# Designing a minibinder for holo-[acyl-carrier-protein] synthase

The target is holo-[acyl-carrier-protein] synthase from a Clostridiaceae bacterium.

Target sequence: MKENSESSFRFPIIRCGTDLVDINRIHDAVKRLGDPFLNRVFTPQEQRDCFREGGLTHPAAASLAARFAAKEAVAKALGTGFGHQGVAWTEIEIKRAADGSPHIHLSGHALQVFDALNGLSAVISLSHERHMALAFCLLTCSPAEPEPQDVKA

Starting binder sequence: QGDYSKILDHLRELLEVIKGLKDKEASKEAIRQVFEQIAEDAKGFDPEFRRQVESIFNEAERELN

The predicted pose of the binder on its target:
Amino acid sequence: MKENSESSFRFPIIRCGTDLVDINRIHDAVKRLGDPFLNRVFTPQEQRDCFREGGLTHPAAASLAARFAAKEAVAKALGTGFGHQGVAWTEIEIKRAADGSPHIHLSGHALQVFDALNGLSAVISLSHERHMALAFCLLTCSPAEPEPQDVKA
Amino acid sequence: QGDYSKILDHLRELLEVIKGLKDKEASKEAIRQVFEQIAEDAKGFDPEFRRQVESIFNEAERELN
């Protein structure tokens, strides 16, 4: 590549987030709390995507746990928490592209934070095995414009 | 040990992505942050998994130095 990074010295700013979730914890939360938990954390589309085969099976719980971990990972990358002083869980939505790959859709306050960070992209990866789910978020942000130095001088 | 081999392999793949970033100081900081996040979560899992996670991150840090 004759165009090297030196001609583009403004590297993108990278922010990362990760999360590990015990799938049993999510399963138990759904069993104990039901719709109040599901509706607080997951969008209707996410619930349809996870409950494709009907009830709360292990694959359903694993899919929910992976999305829970993904939302946690995205929030960590954004540098926020959840709740009234952070973002809402449903403002970070995991969608499936036509090829089945997961993508992030941000709305509301989560989108406002992403934009304030000069966000260019947010990508995720998900996996699960046995009773553990892992999610990772890589947030790419453009460098901030140098502040007017004449103001600081 | 091999109970979470797929998860551990995925973690290695994620670290390879981070190690491939052009800004090597950002890579070092990102690996440190990811380790802190994972190590805290790993407390809910067995000690062998925790040791395997630590080993993966120690290796990744050595490869950046």

Nothing here was measured experimentally: all structures and binding effects are computational predictions.

## The binder's N-terminus and helix contacts

Is a binder with tyrosine 4 to leucine and isoleucine 7 to lysine worse at binding the target than the starting design?

Result: Yes, it is predicted to be far worse, and no reliable complex emerges. Originally, Tyr4 hydrogen-bonds to target His131 and lies against Met132, while Ile7 nestles among target residues including Met132 and Leu134. A charged lysine probably suits that greasy site poorly, though either substitution could be responsible.

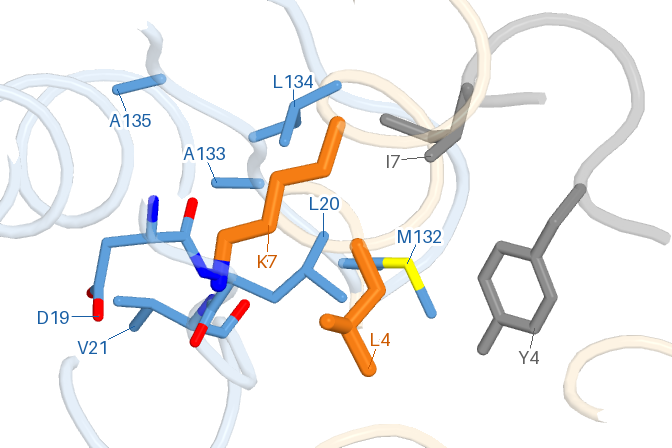
Isoleucine 7 to lysine and tyrosine 4 to leucine, overlaid on the earlier pose near target Met132 and Leu134, with old side chains gray, new ones orange and target residues blue. Here and below, any dashes link polar atoms that lie close in one sampled model; only those that persist from model to model count as bonds in the text.

Do tyrosine 4 to lysine, aspartate 23 to tryptophan, alanine 30 to arginine and glutamine 37 to leucine together weaken or strengthen the association?

Result: They weaken it greatly in the prediction, leaving no dependable pose. Leucine cannot reproduce Gln37's hydrogen bonds to target Thr18. Also at stake are Tyr4's contacts, Asp23's contact with target Phe11 and Ala30's glancing approach to target Cys16, so the cause remains open.

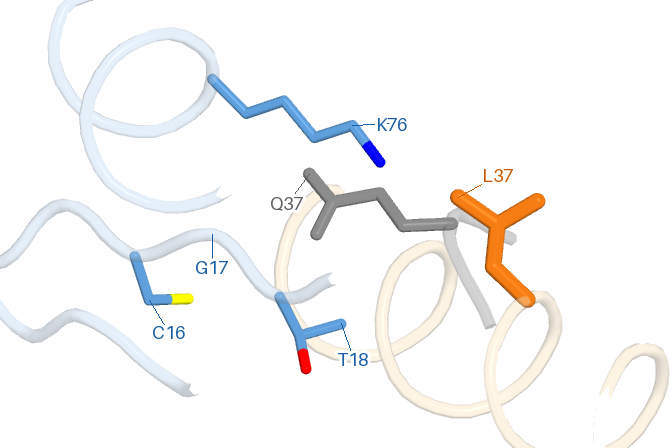
Glutamine 37 to leucine, with target Cys16, Gly17, Thr18 and Lys76.

True or false: with aspartate 3 to proline, the binder holds the target less tightly than the starting design does.

Result: False; it is predicted to bind more tightly. Asp3, in the N-terminal loop, forms a salt bridge and a backbone hydrogen bond with target Arg130, whereas proline rests against that arginine. Its ring may steady the loop, and an exposed salt bridge is often worth little. Pro3 is carried forward.

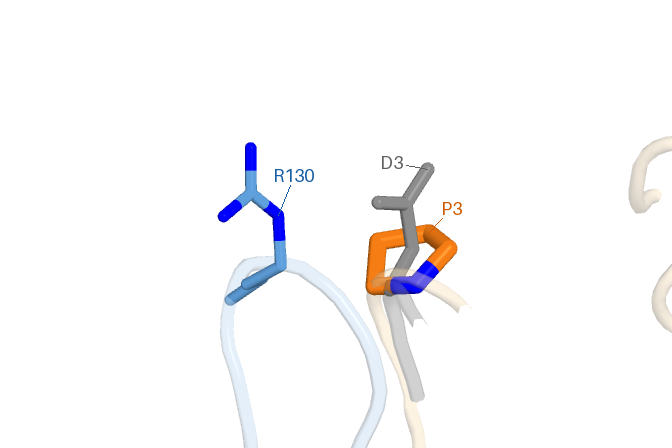
Aspartate 3 to proline, beside target Arg130.

What's the binding verdict on leucine 11 to methionine, isoleucine 18 to valine, leucine 21 to serine and phenylalanine 49 to threonine?

Result: Unfavorable: much weaker predicted binding, with no trustworthy pose. Leu11 only grazes target Leu134, but Ile18 contacts target Phe136, Leu21 meets target Ile14, and Phe49 covers target Leu20 and Met132. Shrinking these last three, and making two of them polar, plausibly removes too much hydrophobic surface.

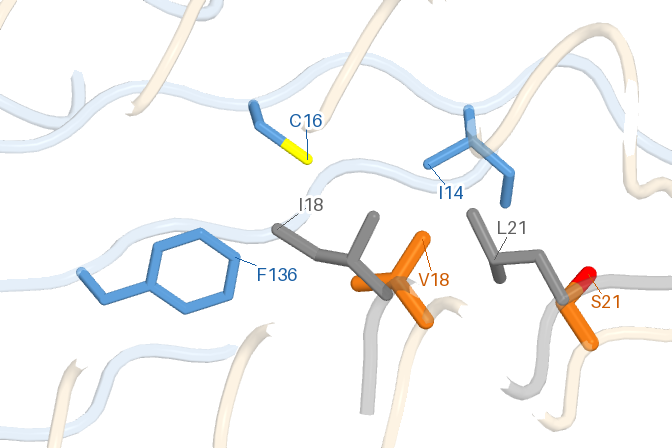
Isoleucine 18 to valine and leucine 21 to serine, with target Ile14, Cys16 and Phe136.

## Polar contacts along the target's strands

Is the glutamine 37 to tyrosine variant worse at binding than the best design so far?

Result: Yes, it is predicted to be worse. From helix 2, Gln37 hydrogen-bonds to both the backbone and the side chain of target Thr18. Tyrosine lies against target Gly17, Thr18 and Lys76 but makes neither bond. This suggests that ring packing cannot replace an amide able to pair with the strand.

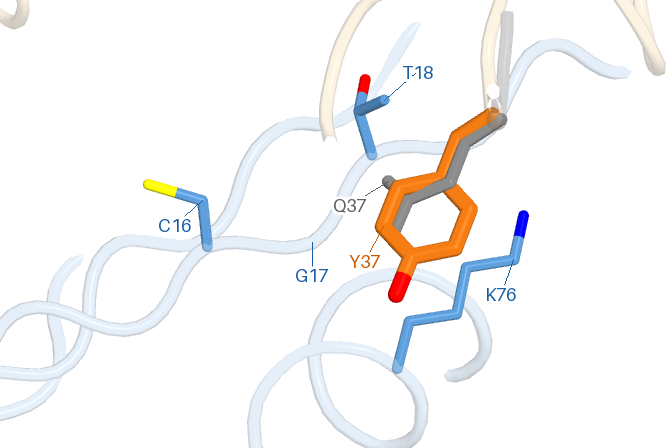
Glutamine 37 to tyrosine, near target Gly17, Thr18 and Lys76.

Do histidine 10 to threonine, glutamate 25 to alanine, glutamine 33 to threonine and alanine 39 to glutamate weaken or strengthen the association?

Result: They weaken the modelled association. His10, in helix 1, hydrogen-bonds to target Ser125 and Ser127; the shorter threonine keeps only the Ser127 bond. Binder positions 25 and 39 make no lasting target contact, and 33 only brushes target Cys16 before and after. The lost bond is a possible cause, but it is not isolated.

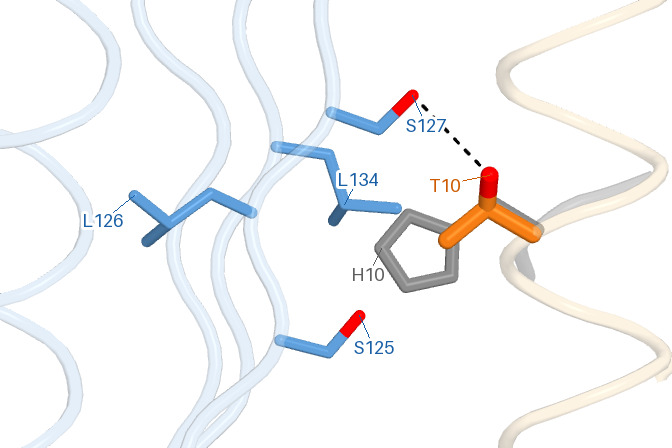
Histidine 10 to threonine, with target Ser125, Leu126, Ser127 and Leu134.

True or false: combining histidine 10 to threonine with aspartate 41 to lysine gives looser binding than the best design so far.

Result: True, predicted binding is less tight. Thr10 again misses target Ser125. In helix 2, Lys41 turns a repulsion from target Asp19 into a salt bridge, but gives up Asp41's salt bridge to target Lys76 and its bond to the target's Leu20 backbone. Binder Val17 gains target Leu138, while binder Ile18 leaves target Phe136.

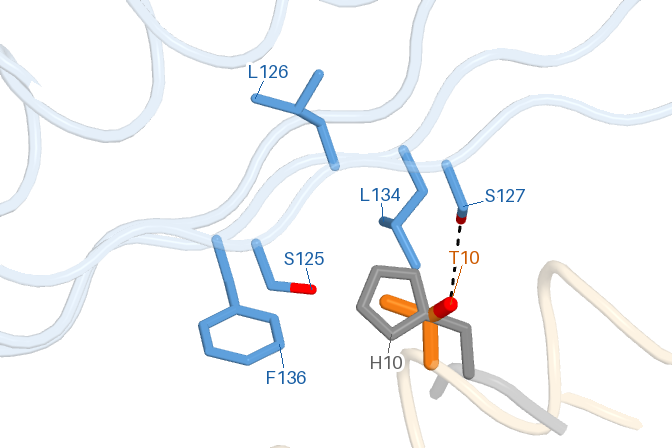
Histidine 10 to threonine, with target Ser125, Ser127, Leu134 and Phe136.

What's the binding verdict on leucine 14 to threonine with aspartate 41 to lysine?

Result: Favorable: stronger predicted binding. Thr14 keeps the leucine's contact with target Phe136. Lys41 again pairs with target Asp19 and lies on Leu20, despite the nearby positive charges of target Arg25 and Lys76. Since Lys41 appears in both a weaker and a stronger design, the accompanying substitution seems to matter, and the charge reversal cannot take sole credit. Thr14 and Lys41 are carried forward.

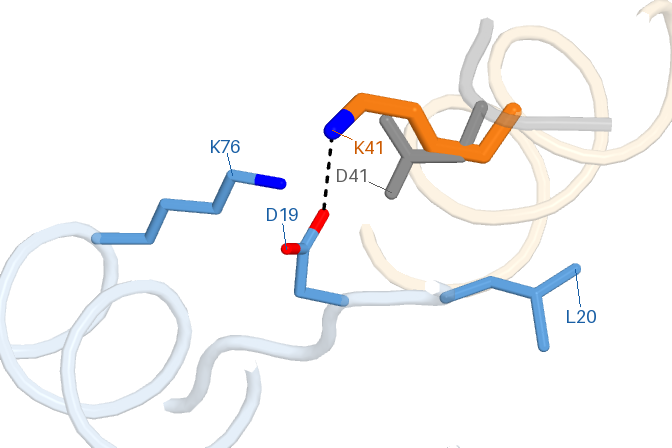
Aspartate 41 to lysine, among target Asp19, Leu20 and Lys76.

## Hydrophobic packing on the sheet

Is the variant with proline 3 to alanine, leucine 21 to phenylalanine, glutamine 37 to methionine and phenylalanine 45 to leucine a worse binder than the best design so far?

Result: Yes, it is predicted to be far worse. Met37 loses the hydrogen bonds to target Thr18, and Ala3 lacks a backbone bond to target Arg130 that Pro3 makes in the current model. Leu45 keeps target Met132 but loses Leu20 and Asp22, and binder Phe49 slips off Met132. Phe21's added contact with target Leu138 apparently cannot compensate.

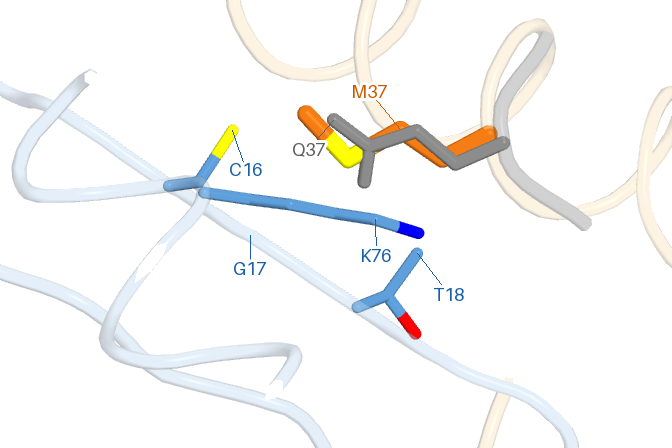
Glutamine 37 to methionine, near target Gly17, Thr18 and Lys76.

Do leucine 21 to isoleucine, valine 34 to leucine, isoleucine 38 to leucine and serine 55 to alanine weaken or strengthen the association?

Result: They strengthen it in the prediction. Val34 and Ile38 each touch just Thr18 on the target. Leu34 also reaches target Cys16, Gly17 and Phe136, and Leu38 adds target Leu20 and Leu134. Ile21 stays on target Ile14, and binder position 55 remains out of contact.

Elsewhere, binder His10 and Leu11 gain target Phe136 as Ile18 loses it, and binder Ala26 meets target Ile14. Gln37 keeps only its bond to the backbone of target Thr18. Fuller coverage of the hydrophobic sheet is the likely benefit, though no substitution is tested alone. All four are carried forward.

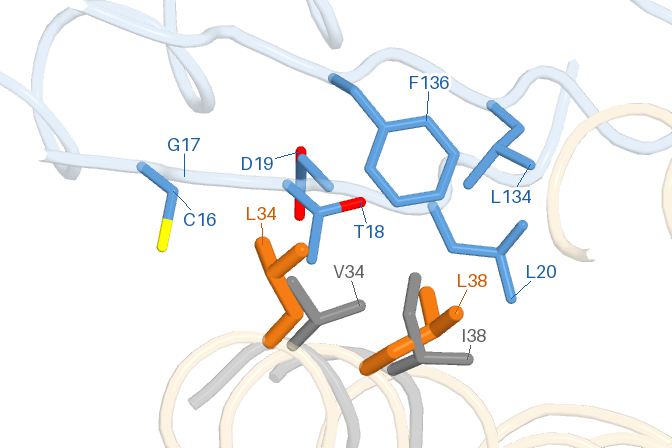
Valine 34 to leucine and isoleucine 38 to leucine, over target Cys16, Thr18, Leu20, Leu134 and Phe136.

## The two helices and their margins

True or false: isoleucine 7 to valine with histidine 10 to threonine binds less tightly than the best design so far.

Result: False; predicted binding is roughly equal. Val7 retains isoleucine's contacts with target His128, Glu129, Met132 and Leu134. Thr10 loses the bond to target Ser125, but binder Thr14 now supplies one, which may offset the loss. The substitutions are not kept.

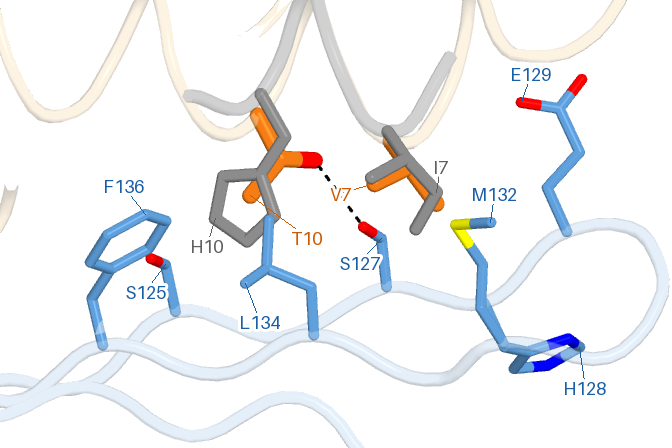
Isoleucine 7 to valine and histidine 10 to threonine, with target Ser125, Ser127, Glu129, Met132 and Leu134.

What's the binding verdict on glycine 20 to alanine with glutamine 33 to isoleucine?

Result: Indifferent: no real change is predicted. Binder position 20 has no sustained target contact either way. Ile33 settles against target Cys16, which glutamine only skims, but this peripheral contact seems to add little. Neither substitution is kept.

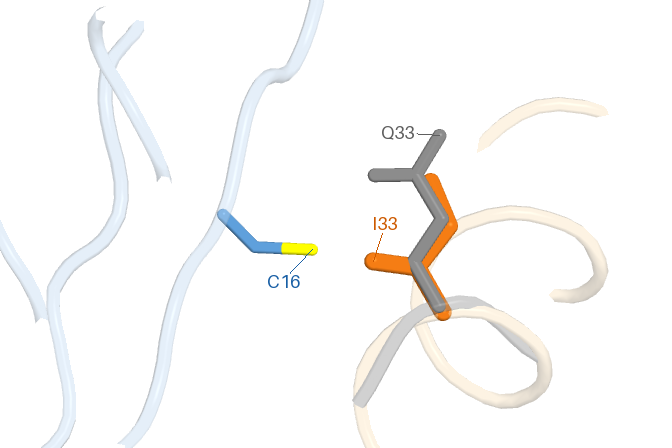
Glutamine 33 to isoleucine, beside target Cys16.

Is the variant with tyrosine 4 to leucine and glutamine 37 to tyrosine worse at binding than the best design so far?

Result: Yes, the prediction is worse. Leu4 keeps tyrosine's contacts with target Arg130 and Met132 and adds Glu129. Tyr37 again forfeits the bond to the backbone of target Thr18, while binder Leu38 shifts from target Leu20 to Phe136. Tyr37 is the likelier cause, since it also lowers predicted binding on its own.

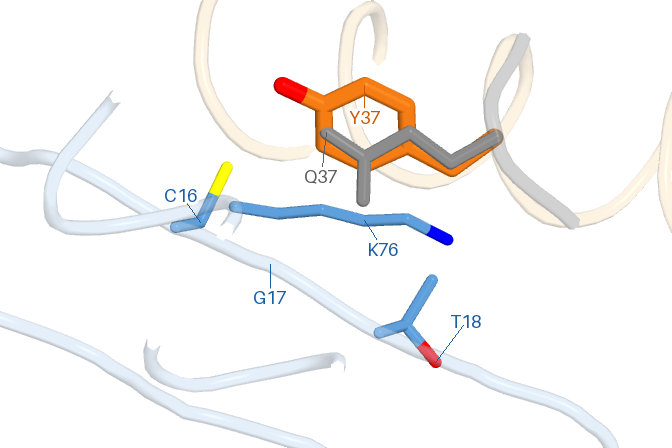
Glutamine 37 to tyrosine, with target Cys16, Gly17, Thr18 and Lys76.

Does histidine 10 to threonine alone weaken or strengthen the association?

Result: It does neither in the prediction, so His10 stays. Thr10 bonds to target Ser127, and binder Thr14 again takes over Ser125. Both weaker designs containing Thr10 have leucine at 14, which cannot offer that bond. A polar neighbor may therefore make histidine replaceable, although those designs differ in other ways too.

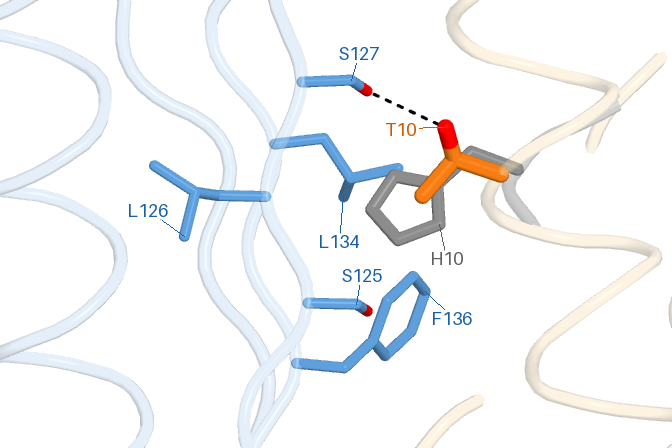
Histidine 10 to threonine, with target Ser125, Leu126, Ser127, Leu134 and Phe136.

True or false: isoleucine 7 to valine with glutamate 29 to arginine binds less tightly than the best design so far.

Result: False; computed binding is about the same. Val7 again preserves the packing and the backbone hydrogen bond to target Glu129, suggesting that a slightly smaller hydrophobic side chain suffices. The charge reversal at binder position 29 involves no persistent target contact. Neither is adopted.

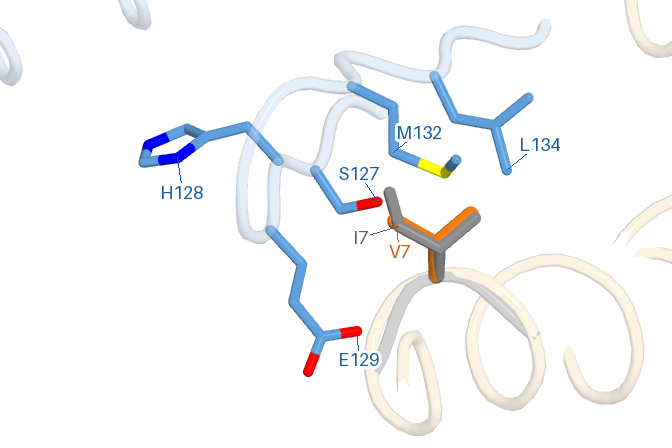
Isoleucine 7 to valine, near target His128, Glu129, Met132 and Leu134.

What's the binding verdict on isoleucine 18 to valine?

Result: Indifferent: predicted binding hardly differs. Ile18, in helix 1, no longer has a regular target partner. Valine picks up target Leu138, but the contact brings no evident benefit, and Ile18 stays.

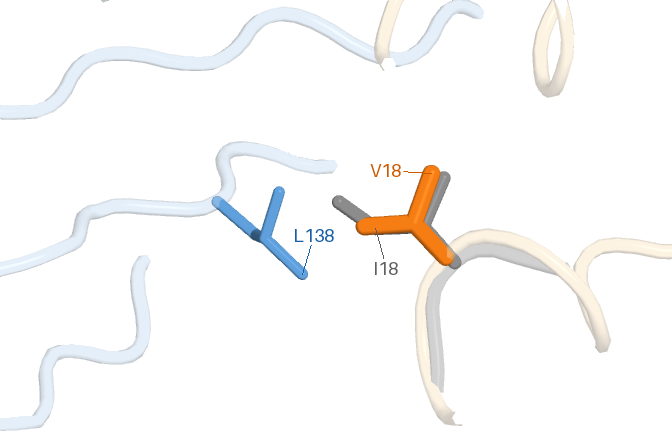
Isoleucine 18 to valine, beside target Leu138.

Is the isoleucine 31 to valine variant worse at binding than the best design so far?

Result: No, it is predicted to be equivalent. Neither side chain at this helix 2 position stays in touch with the target, which probably explains why losing a methyl group matters little. Ile31 stays.

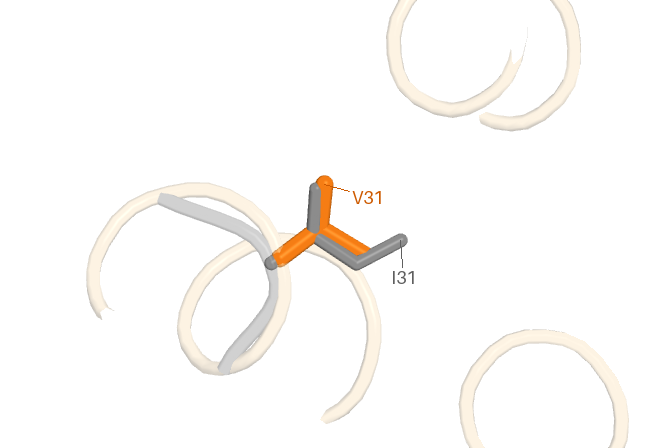
Isoleucine 31 to valine, with no target residue close enough to be drawn.

## Loop and helix residues facing the sheet

Does phenylalanine 45 to tryptophan weaken or strengthen the association?

Result: It does neither, according to the model. Phe45, in the loop after helix 2, covers target Leu20, Asp22 and Met132. Tryptophan keeps these contacts and adds target His131. The site appears to have room for a larger ring without rewarding it, and Phe45 is retained.

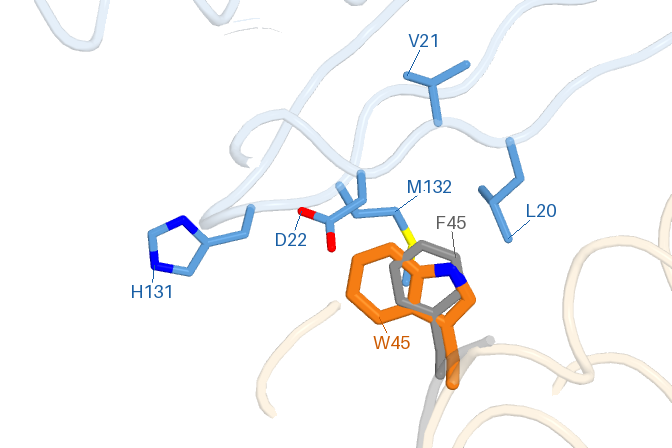
Phenylalanine 45 to tryptophan, with target Leu20, Asp22, His131 and Met132.

True or false: leucine 11 to proline, aspartate 23 to glutamate, leucine 34 to serine and leucine 38 to phenylalanine together give looser binding than the best design so far.

Result: True, predicted binding is far weaker, and no credible complex forms. All three leucines lie on the target's sheet, while Asp23 touches target Phe11. Proline could break helix 1, serine would uncover hydrophobic surface around target Cys16 and Phe136, and phenylalanine might crowd target Leu20 and Leu134. These possibilities cannot be separated.

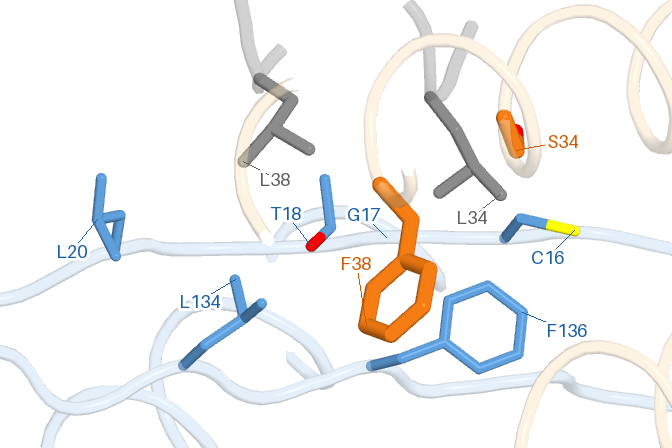
Leucine 34 to serine and leucine 38 to phenylalanine, with target Cys16, Thr18, Leu20, Leu134 and Phe136.

## What this target wants from a binder

The best design overall carries Pro3, Thr14, Ile21, Leu34, Leu38, Lys41 and Ala55. It is predicted to bind far better than the starting design, with a confidently modelled interface.

Its sequence: QGPYSKILDHLRETLEVIKGIKDKEASKEAIRQLFEQLAEKAKGFDPEFRRQVEAIFNEAERELN

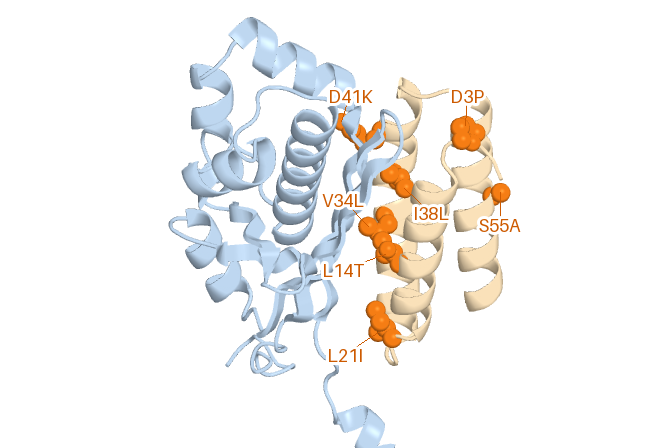
The whole final complex, with the target pale blue, the binder pale orange and side chains that differ from the start as orange spheres.

The predictions favor broad hydrophobic coverage of the target's sheet. Binder Leu34 and Leu38 span target Cys16 to Leu20 and reach Leu134 and Phe136, with binder Leu11 also on Phe136. Isoleucine or valine at binder position 7 fits beside target Met132 and Leu134. Phenylalanine or tryptophan at 45 joins binder Phe49 over target Leu20 and Met132, and binder Ile21 covers target Ile14.

Among polar contacts, the predictions favor binder Gln37 bonded to the backbone of target Thr18, and partners for target Ser125 and Ser127, supplied by binder His10 or by threonines at both 10 and 14. Binder Lys41 pairs with target Asp19, though its benefit appears only alongside Thr14. At the N-terminus, proline at 3 is preferred to aspartate against target Arg130, and the backbone of binder residues 5 to 7 bonds to target Glu129.

The predictions argue against replacing Gln37 with a side chain that loses its hydrogen bonding. Less certainly, because these substitutions come in groups, they disfavor charged or small polar residues at the hydrophobic contacts, and proline within helix 1. Extra contacts at the margins bring no predicted gain.